# Nanobody variants against the repressor YcgE

The target is the HTH-type transcriptional repressor YcgE from Yersiniaceae.

Target sequence: MATYSISEVAQLCGINPVTLRAWQRRYGLLKPQRTEGGHRQFNDDDIVRIRSILRWIERGVPVSQIKPLLDGGTVPDESTNWVTLQQQLLALIQTPAPHKLRSRIFELGREYPPQAFIDYVLRPLRSQLKHDHQLLHMLSSLLDGVIIEYATFCMLGARKKPGENVLLLGWGNTDPTELWMAAIVLAKNNMHIDILPGSLASPQLAMFKAERYFICTDGVLNTAKRRQLAAWDDAGLNITFIDNHSLLTHTAEHRHE

Starting nanobody, numbered sequentially along the chain: QVQLVESGGGLVQAGGSLRLSCAASGYTDSINNVGWFRQAPGKEREGVAAMLILFEFPLYADSVKGRFTISRDKGKNTVYLQMDSLKPEDTATYYCAATSETRGGRTEQHWGQGTQVTVSS

The two are predicted to dock like this:
Amino acid sequence: MATYSISEVAQLCGINPVTLRAWQRRYGLLKPQRTEGGHRQFNDDDIVRIRSILRWIERGVPVSQIKPLLDGGTVPDESTNWVTLQQQLLALIQTPAPHKLRSRIFELGREYPPQAFIDYVLRPLRSQLKHDHQLLHMLSSLLDGVIIEYATFCMLGARKKPGENVLLLGWGNTDPTELWMAAIVLAKNNMHIDILPGSLASPQLAMFKAERYFICTDGVLNTAKRRQLAAWDDAGLNITFIDNHSLLTHTAEHRHE
Amino acid sequence: QVQLVESGGGLVQAGGSLRLSCAASGYTDSINNVGWFRQAPGKEREGVAAMLILFEFPLYADSVKGRFTISRDKGKNTVYLQMDSLKPEDTATYYCAATSETRGGRTEQHWGQGTQVTVSS
């Protein structure tokens, strides 16, 4: 029977070892065996169980409610409680309680895979608060400040380990906090990130000599951007686009003139 | 396209009450919040109340807390501003504004035409 270390499981399942430890310690979702040295050993049944947990999270089930599902129990109607987590954060934002908000965001960042935390908690809450209205702008700004703080915490942590050097930037009219949220994901995947959070119309990527380039785009493709993309491809830059709109650039092959 | 129509403005004596309505039509499923603004002659437009639609969560400017109440009727796609204990300082054109989010995550702001509120001393 094959066995896996926590690092091997993290790679196979696409999740951070910190998350796996939290699932075991806080929620009792996993019961891996231990070596004589005390290290966790996962078998194939553990891998299947981990993938089942990930599928439930993707369906909108908070991690605190998954254990009964895995043990053959019936799912309560609260299986779509992402809104409850958003409401808890909103309560801390509007009080305002910056210290408690920080602590709660850091706690949730340990309990959930980074992409799920961003997609089901942070981004939807940010959407509700986006407004030029003075009352909402202050609340949105507080939330963004704490998100940036958590992102920098993750980025600094990643630099304490070996990792790939990457550049993260916005191309066009981009939301800077989306870049900081992407940085959380990349840092949890052992990348050493340099971030250019400002909106850039014509970034000169080659001067940075990064191993990889992660680009957030504004979802607009024009002739100037097509030329820049071709130049980057010709230079052999290792580019990955974030926020899916960049895929339309490569798959459509249509001119928007 | 989202359209907003305000109603309920008028003339009222100090200490009186008015109820403003903001009826939304068009593609209203994408609306994240609705806010009330006011602008008095010679002054900048200011936000007075807002409602986060998903959470039905109200927010108020300090100048109107305890006197104004924002509420929503889901069935009519209408947001209300109940204004009690009105003061001459509340005299202004009141505007409804909504924020929506498009598929690309882009934010759009929609404004009504405004309704006049005049509070006589």

All structures and outcomes described here are computed predictions, not experimental measurements.

## Trial 1: asparagine 33 to aspartate, phenylalanine 57 to histidine

These swaps are predicted to make the binder far inferior to the parent sequence, the best design so far, which is retained. In the parent, the binder's Asn33 (CDR1) hydrogen-bonds to target His131 and the backbone of Gln128 and Lys130, while Phe57 (CDR2) rests against target Leu90 and Gln94. The variant cannot be placed reliably. A negative charge may suit that backbone poorly, but either swap could be responsible.

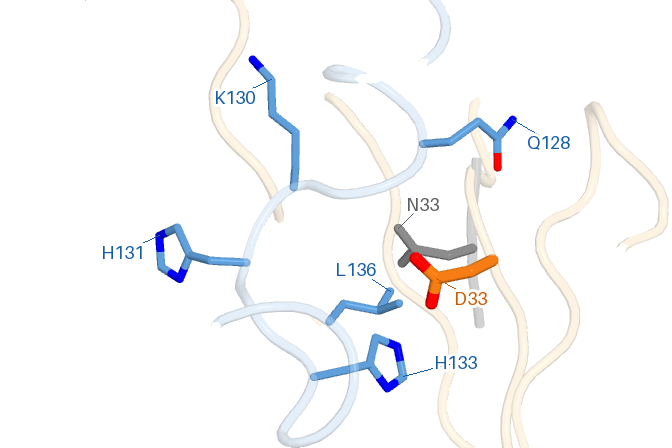
Asparagine 33 to aspartate, with the old side chain gray, the new one orange and target residues including Gln128, Lys130 and His131 blue. Each close-up shows one of several predicted models, with close polar atoms joined by dashes; the description keeps to bonds found in a majority of the models.

## Trial 2: phenylalanine 55 to leucine, phenylalanine 57 to leucine

Exchanging both CDR2 phenylalanines for leucine leaves a much weaker predicted binder. Phe55 normally spreads across target Val83, Gln86, Gln87, Leu90, Leu125 and Gln128, and the variant has no dependable binding mode. Leucine is hydrophobic but lacks a broad ring, so it may cover this helical surface less well.

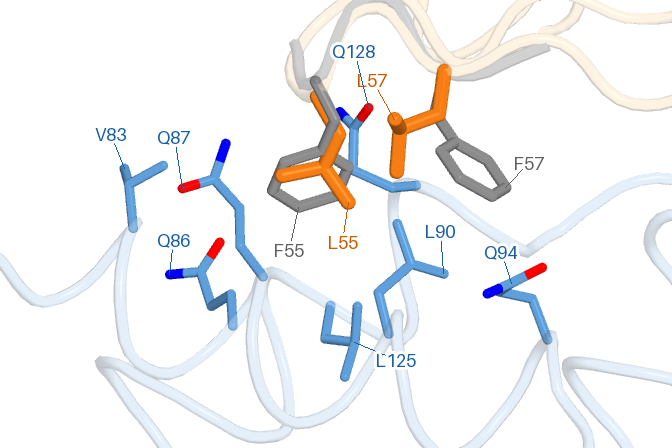
Phenylalanines 55 and 57 to leucine, overlaid on the parent pose near target Val83, Gln87, Leu90 and Gln94.

## Trial 3: leucine 52 to asparagine

With leucine 52 to asparagine, affinity is expected to fall sharply. Leu52 of CDR2 nestles among target Leu90, Leu129 and Leu136, whereas the variant's position is uncertain. A polar amide probably fits badly among leucine side chains that cannot replace its hydrogen bonds to water.

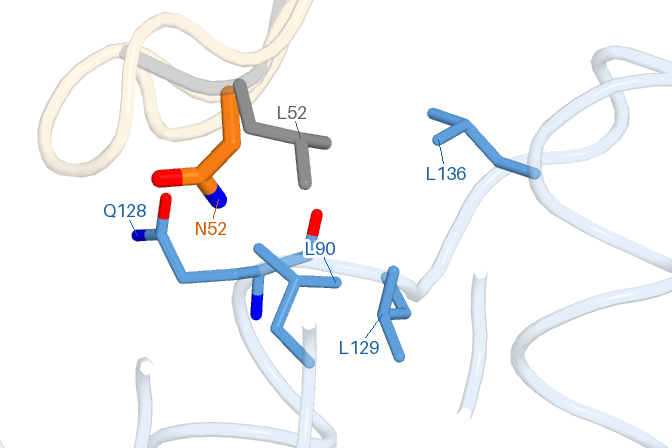
Leucine 52 to asparagine, overlaid on the parent pose beside target Leu90, Leu129 and Leu136.

## Trial 4: asparagine 32 to leucine, threonine 99 to serine

Predicted binding after these swaps is stronger, and the variant becomes the parent sequence. Leu32 in CDR1 still lies against target Ser127 and Gln128 but gives up asparagine's hydrogen bonds to them. In CDR3, Ser99 bonds to the backbone of target Lys130, where threonine bonds to His131.

Elsewhere, hydrogen bonds form from the binder's Trp36 and Ala97 backbones to target His133 and His131, respectively, and from its Gln109 to target Asp132. Those from binder Leu54 and Glu101 disappear. A closer fit to the target's 130–133 loop may explain the gain, which cannot be assigned to either swap.

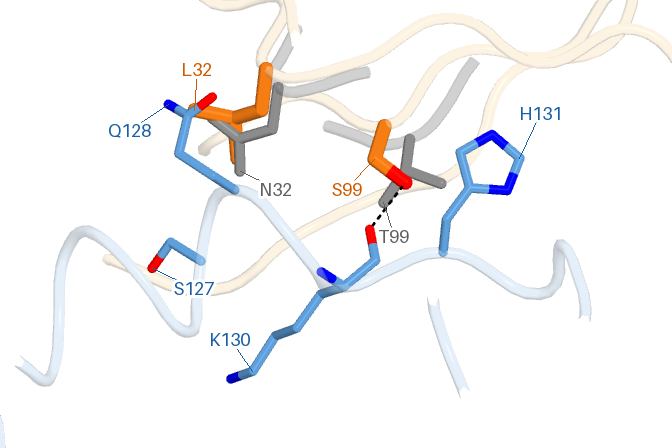
Asparagine 32 to leucine and threonine 99 to serine, with target Ser127, Gln128, Lys130 and His131.

## Trial 5: isoleucine 53 to threonine

Introducing isoleucine 53 to threonine lowers computed binding. Both residues only graze target Gln128 from CDR2, so the contacts do not explain the loss.

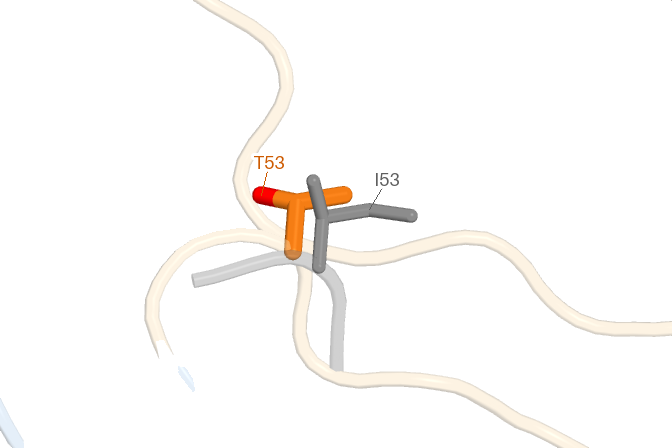
Isoleucine 53 to threonine, with no target residue near enough to be shown.

## Trial 6: leucine 32 to glycine, arginine 106 to asparagine

In predicted binding, these swaps put the variant roughly on par with the parent sequence, which stays. Gly32 loses most of leucine's contact with target Ser127 and Gln128. In CDR3, Arg106 bonds to the backbone of target Asp218, whereas Asn106 bonds to Asn173 and the Asp175 backbone and touches Thr174.

The binder also gains backbone bonds to target Gln128 and a salt bridge from Glu101 to target Lys130, while Gln109 loses a bond to target Asp132. Gains and losses may cancel.

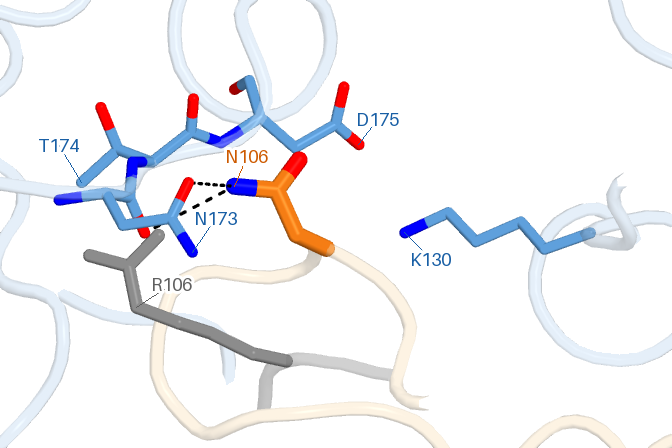
Arginine 106 to asparagine, with the parent overlaid on the new pose near target Asn173, Thr174 and Asp175.

## Trial 7: leucine 54 to arginine, leucine 59 to alanine

This pair of CDR2 swaps leaves a weaker predicted binder. Leu54 lies against target Val83 and Gln128, which Arg54 only skims. Leu59 meets target Leu136 and Leu139, while the short Ala59 contacts Leu135 instead. Binder Gln109 also loses its hydrogen bond to target His131. Reduced hydrophobic packing at either swapped position could account for the decline.

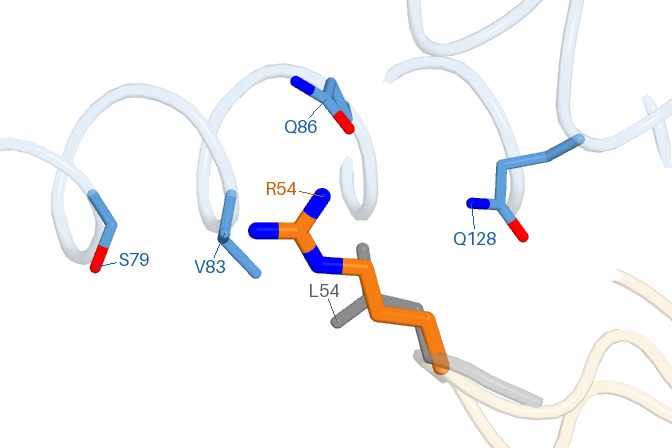
Leucine 54 to arginine, with target Ser79, Val83, Gln86 and Gln128.

## Trial 8: glycine 105 to serine

With glycine 105 to serine, affinity is expected to stay about the same, and the swap is not kept. Gly105 in CDR3 brushes target His245, and Ser105 rests against Asn244. This added loop contact appears to contribute little.

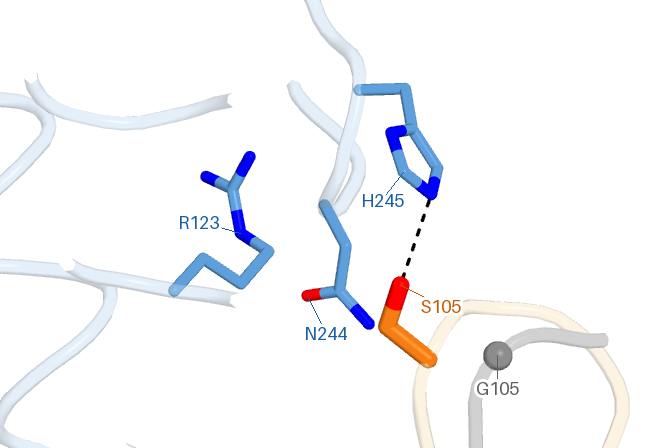
Glycine 105 to serine, with target Arg123, Asn244 and His245.

## Trial 9: asparagine 33 to serine, glutamine 109 to leucine

Modelled binding after these swaps is much weaker, and no reliable complex emerges. In the parent sequence, Asn33 bonds to the backbone of target Gln128 and Lys130, and Gln109 in CDR3 bonds to target His131 and Asp132. Serine has less reach and the leucine side chain cannot hydrogen-bond, so either or both may loosen the hold on this loop.

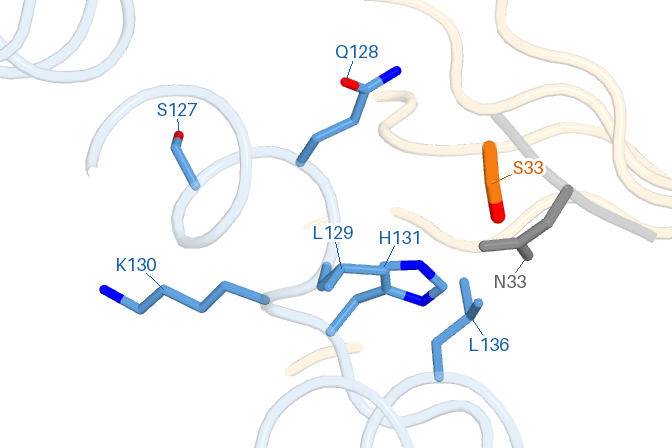
Asparagine 33 to serine, with target Ser127 through His131 and Leu136.

## Trial 10: phenylalanine 57 to isoleucine, serine 99 to valine

Introducing these swaps lowers predicted binding. Ile57 keeps phenylalanine's contact with target Leu90 but not with Gln94. Val99 leans on target His131 and lacks the hydroxyl that links Ser99 to the Lys130 backbone. Binder Leu54 and Gln109 also lose packing against target Gln128 and His131, respectively. Either swap may contribute.

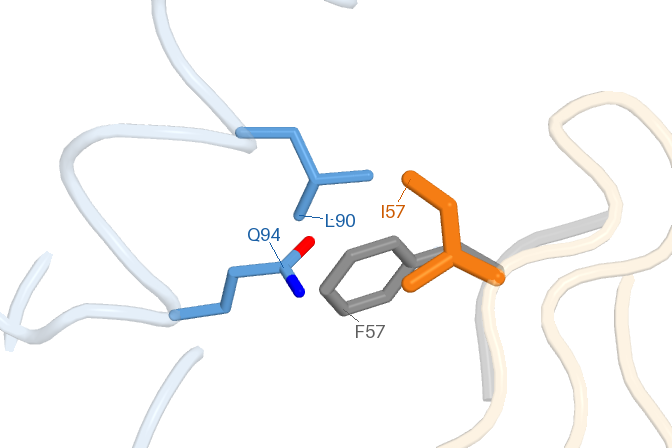
Phenylalanine 57 to isoleucine, with target Leu90 and Gln94.

## Trial 11: asparagine 33 to aspartate, phenylalanine 55 to isoleucine

Together these swaps are predicted to make the binder far inferior to the parent sequence, with no trustworthy placement on the target. Aspartate cannot donate hydrogen bonds to the target backbone as Asn33 can, and isoleucine lacks the ring that spans target Val83, Leu90 and Gln128. Both are plausible causes.

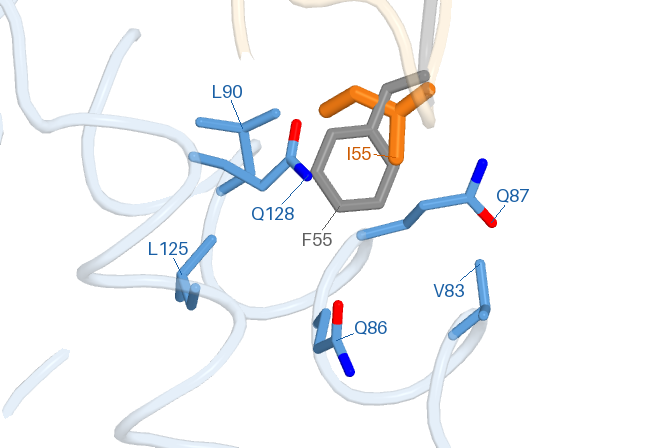
Phenylalanine 55 to isoleucine, overlaid on the parent pose near target Val83, Gln87, Leu90 and Gln128.

## Trial 12: leucine 54 to lysine

Leucine 54 to lysine yields a stronger predicted binder, which becomes the parent sequence. Lys54 keeps leucine's contact with target Gln128 and trades packing against Val83 for a hydrogen bond to Gln86. Lysine likely suits the site because its carbon chain can pack while its amino group reaches a polar partner.

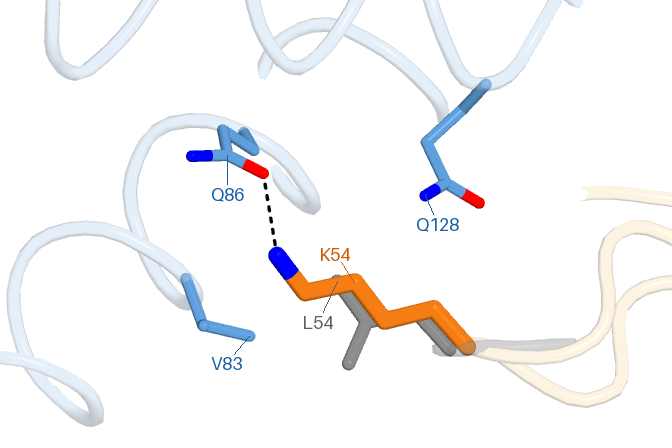
Leucine 54 to lysine, with target Val83, Gln86 and Gln128.

## Trial 13: isoleucine 53 to leucine, phenylalanine 55 to isoleucine

With these CDR2 swaps, affinity is expected to drop steeply. Position 53, previously in marginal contact with target Gln128, gains a backbone hydrogen bond to it. Ile55 still meets target Val83, Gln86 and Leu90 and bonds through its backbone to Gln87, but loses the ring's packing against Gln87 and Gln128.

Other CDR2 contacts form, while binder Leu32, Gly47 and Ala50 lose contacts with target Ser127, Gln134 and His133, respectively. Every variant lacking Phe55 fares much worse, which implicates the ring, although each also carries another swap.

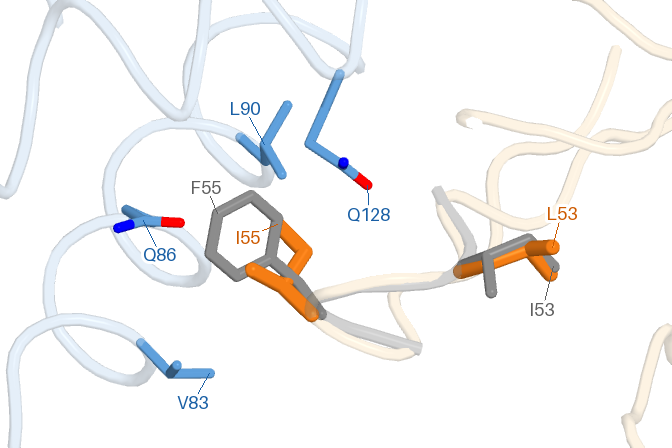
Isoleucine 53 to leucine and phenylalanine 55 to isoleucine, with the parent overlaid on the new pose near target Val83, Gln86, Leu90 and Gln128.

## Trial 14: lysine 54 to asparagine

Computed binding after lysine 54 to asparagine is weaker. Asn54 loses the hydrogen bond to target Gln86 and scarcely reaches Gln128. Polarity alone seems insufficient without lysine's reach.

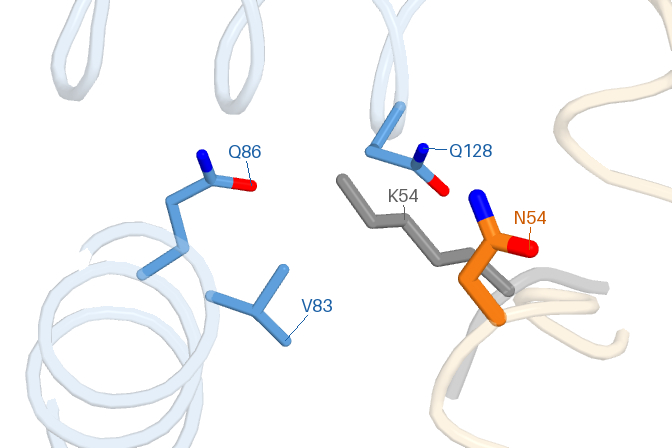
Lysine 54 to asparagine, with target Val83, Gln86 and Gln128.

## Trial 15: asparagine 33 to serine, phenylalanine 57 to leucine

Introducing these swaps raises predicted binding, and both are kept. Ser33 gives up asparagine's hydrogen bonds and only brushes target Gln128, Lys130, His131 and Leu136. Leu57 preserves the contacts with target Leu90 and Gln94. Target His131 gains a hydrogen bond with the binder's Gly35 backbone and packing from Ser99, perhaps because a smaller residue 33 lets the loop settle.

Neither swap is tested alone. Their success here suggests that the losses in trials 2 and 9 owe more to replacing Phe55 and Gln109, although the parent sequences differ.

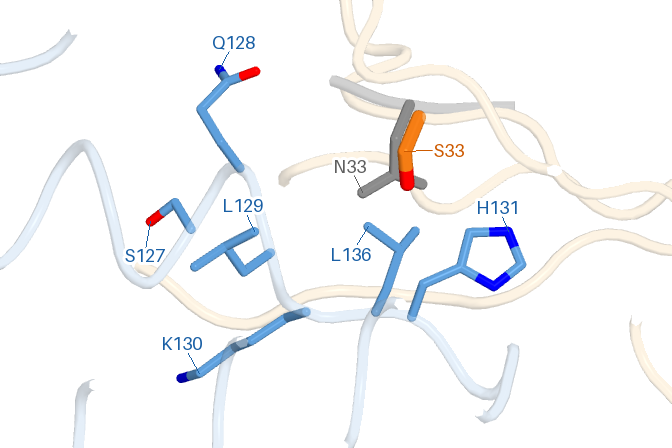
Asparagine 33 to serine, beside target residues including Gln128, Lys130, His131 and Leu136.

## The final design and what the target favors

The best design is that of trial 15: QVQLVESGGGLVQAGGSLRLSCAASGYTDSILSVGWFRQAPGKEREGVAAMLIKFELPLYADSVKGRFTISRDKGKNTVYLQMDSLKPEDTATYYCAASSETRGGRTEQHWGQGTQVTVSS

It differs from the start by carrying Leu32, Ser33, Lys54, Leu57 and Ser99. Its predicted binding is far stronger, and its interface is modelled with confidence.

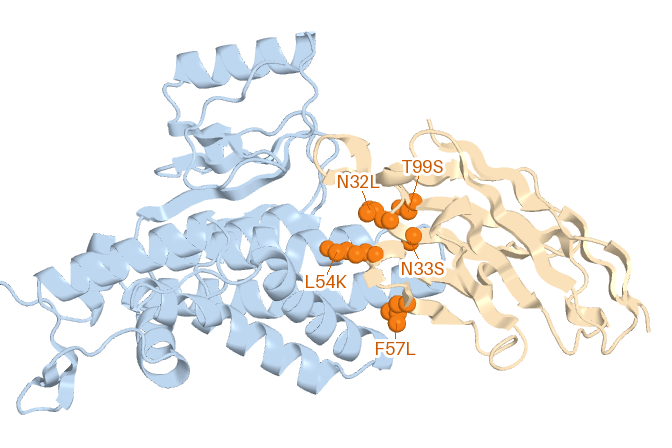
The final complex, with the target pale blue, the binder pale orange and side chains that differ from the start as orange spheres.

Against the target's helices, the predictions favor a largely hydrophobic CDR2. Binder Leu52 sits among target Leu90, Leu129 and Leu136, the Phe55 ring covers Gln86, Gln87, Leu90 and Gln128, and Leu59 meets Leu136 and Leu139. Position 57 need not be aromatic, since leucine reaches both target Leu90 and Gln94. Position 54 does best with lysine, which bonds to target Gln86, and position 53 prefers isoleucine to threonine.

Along the target's Lys130 to Gln134, the predictions favor hydrogen bonding, supplied by the binder's Ser99 and Gln109 and the backbone of its residues 35, 36, 47 to 49 and 97. Framework Phe37 packs along this stretch, a small serine is accommodated at 33, and Leu32 covers neighboring target Ser127 and Gln128. The variants at binder positions 105 and 106 bring no clear benefit.

On single-swap evidence, the predictions disfavor asparagine at 52 most strongly, followed by threonine at 53 and asparagine in place of Lys54. Paired swaps argue, less conclusively, against removing the Phe55 ring, shortening Leu59, placing aspartate at 33, or making positions 99 and 109 hydrophobic.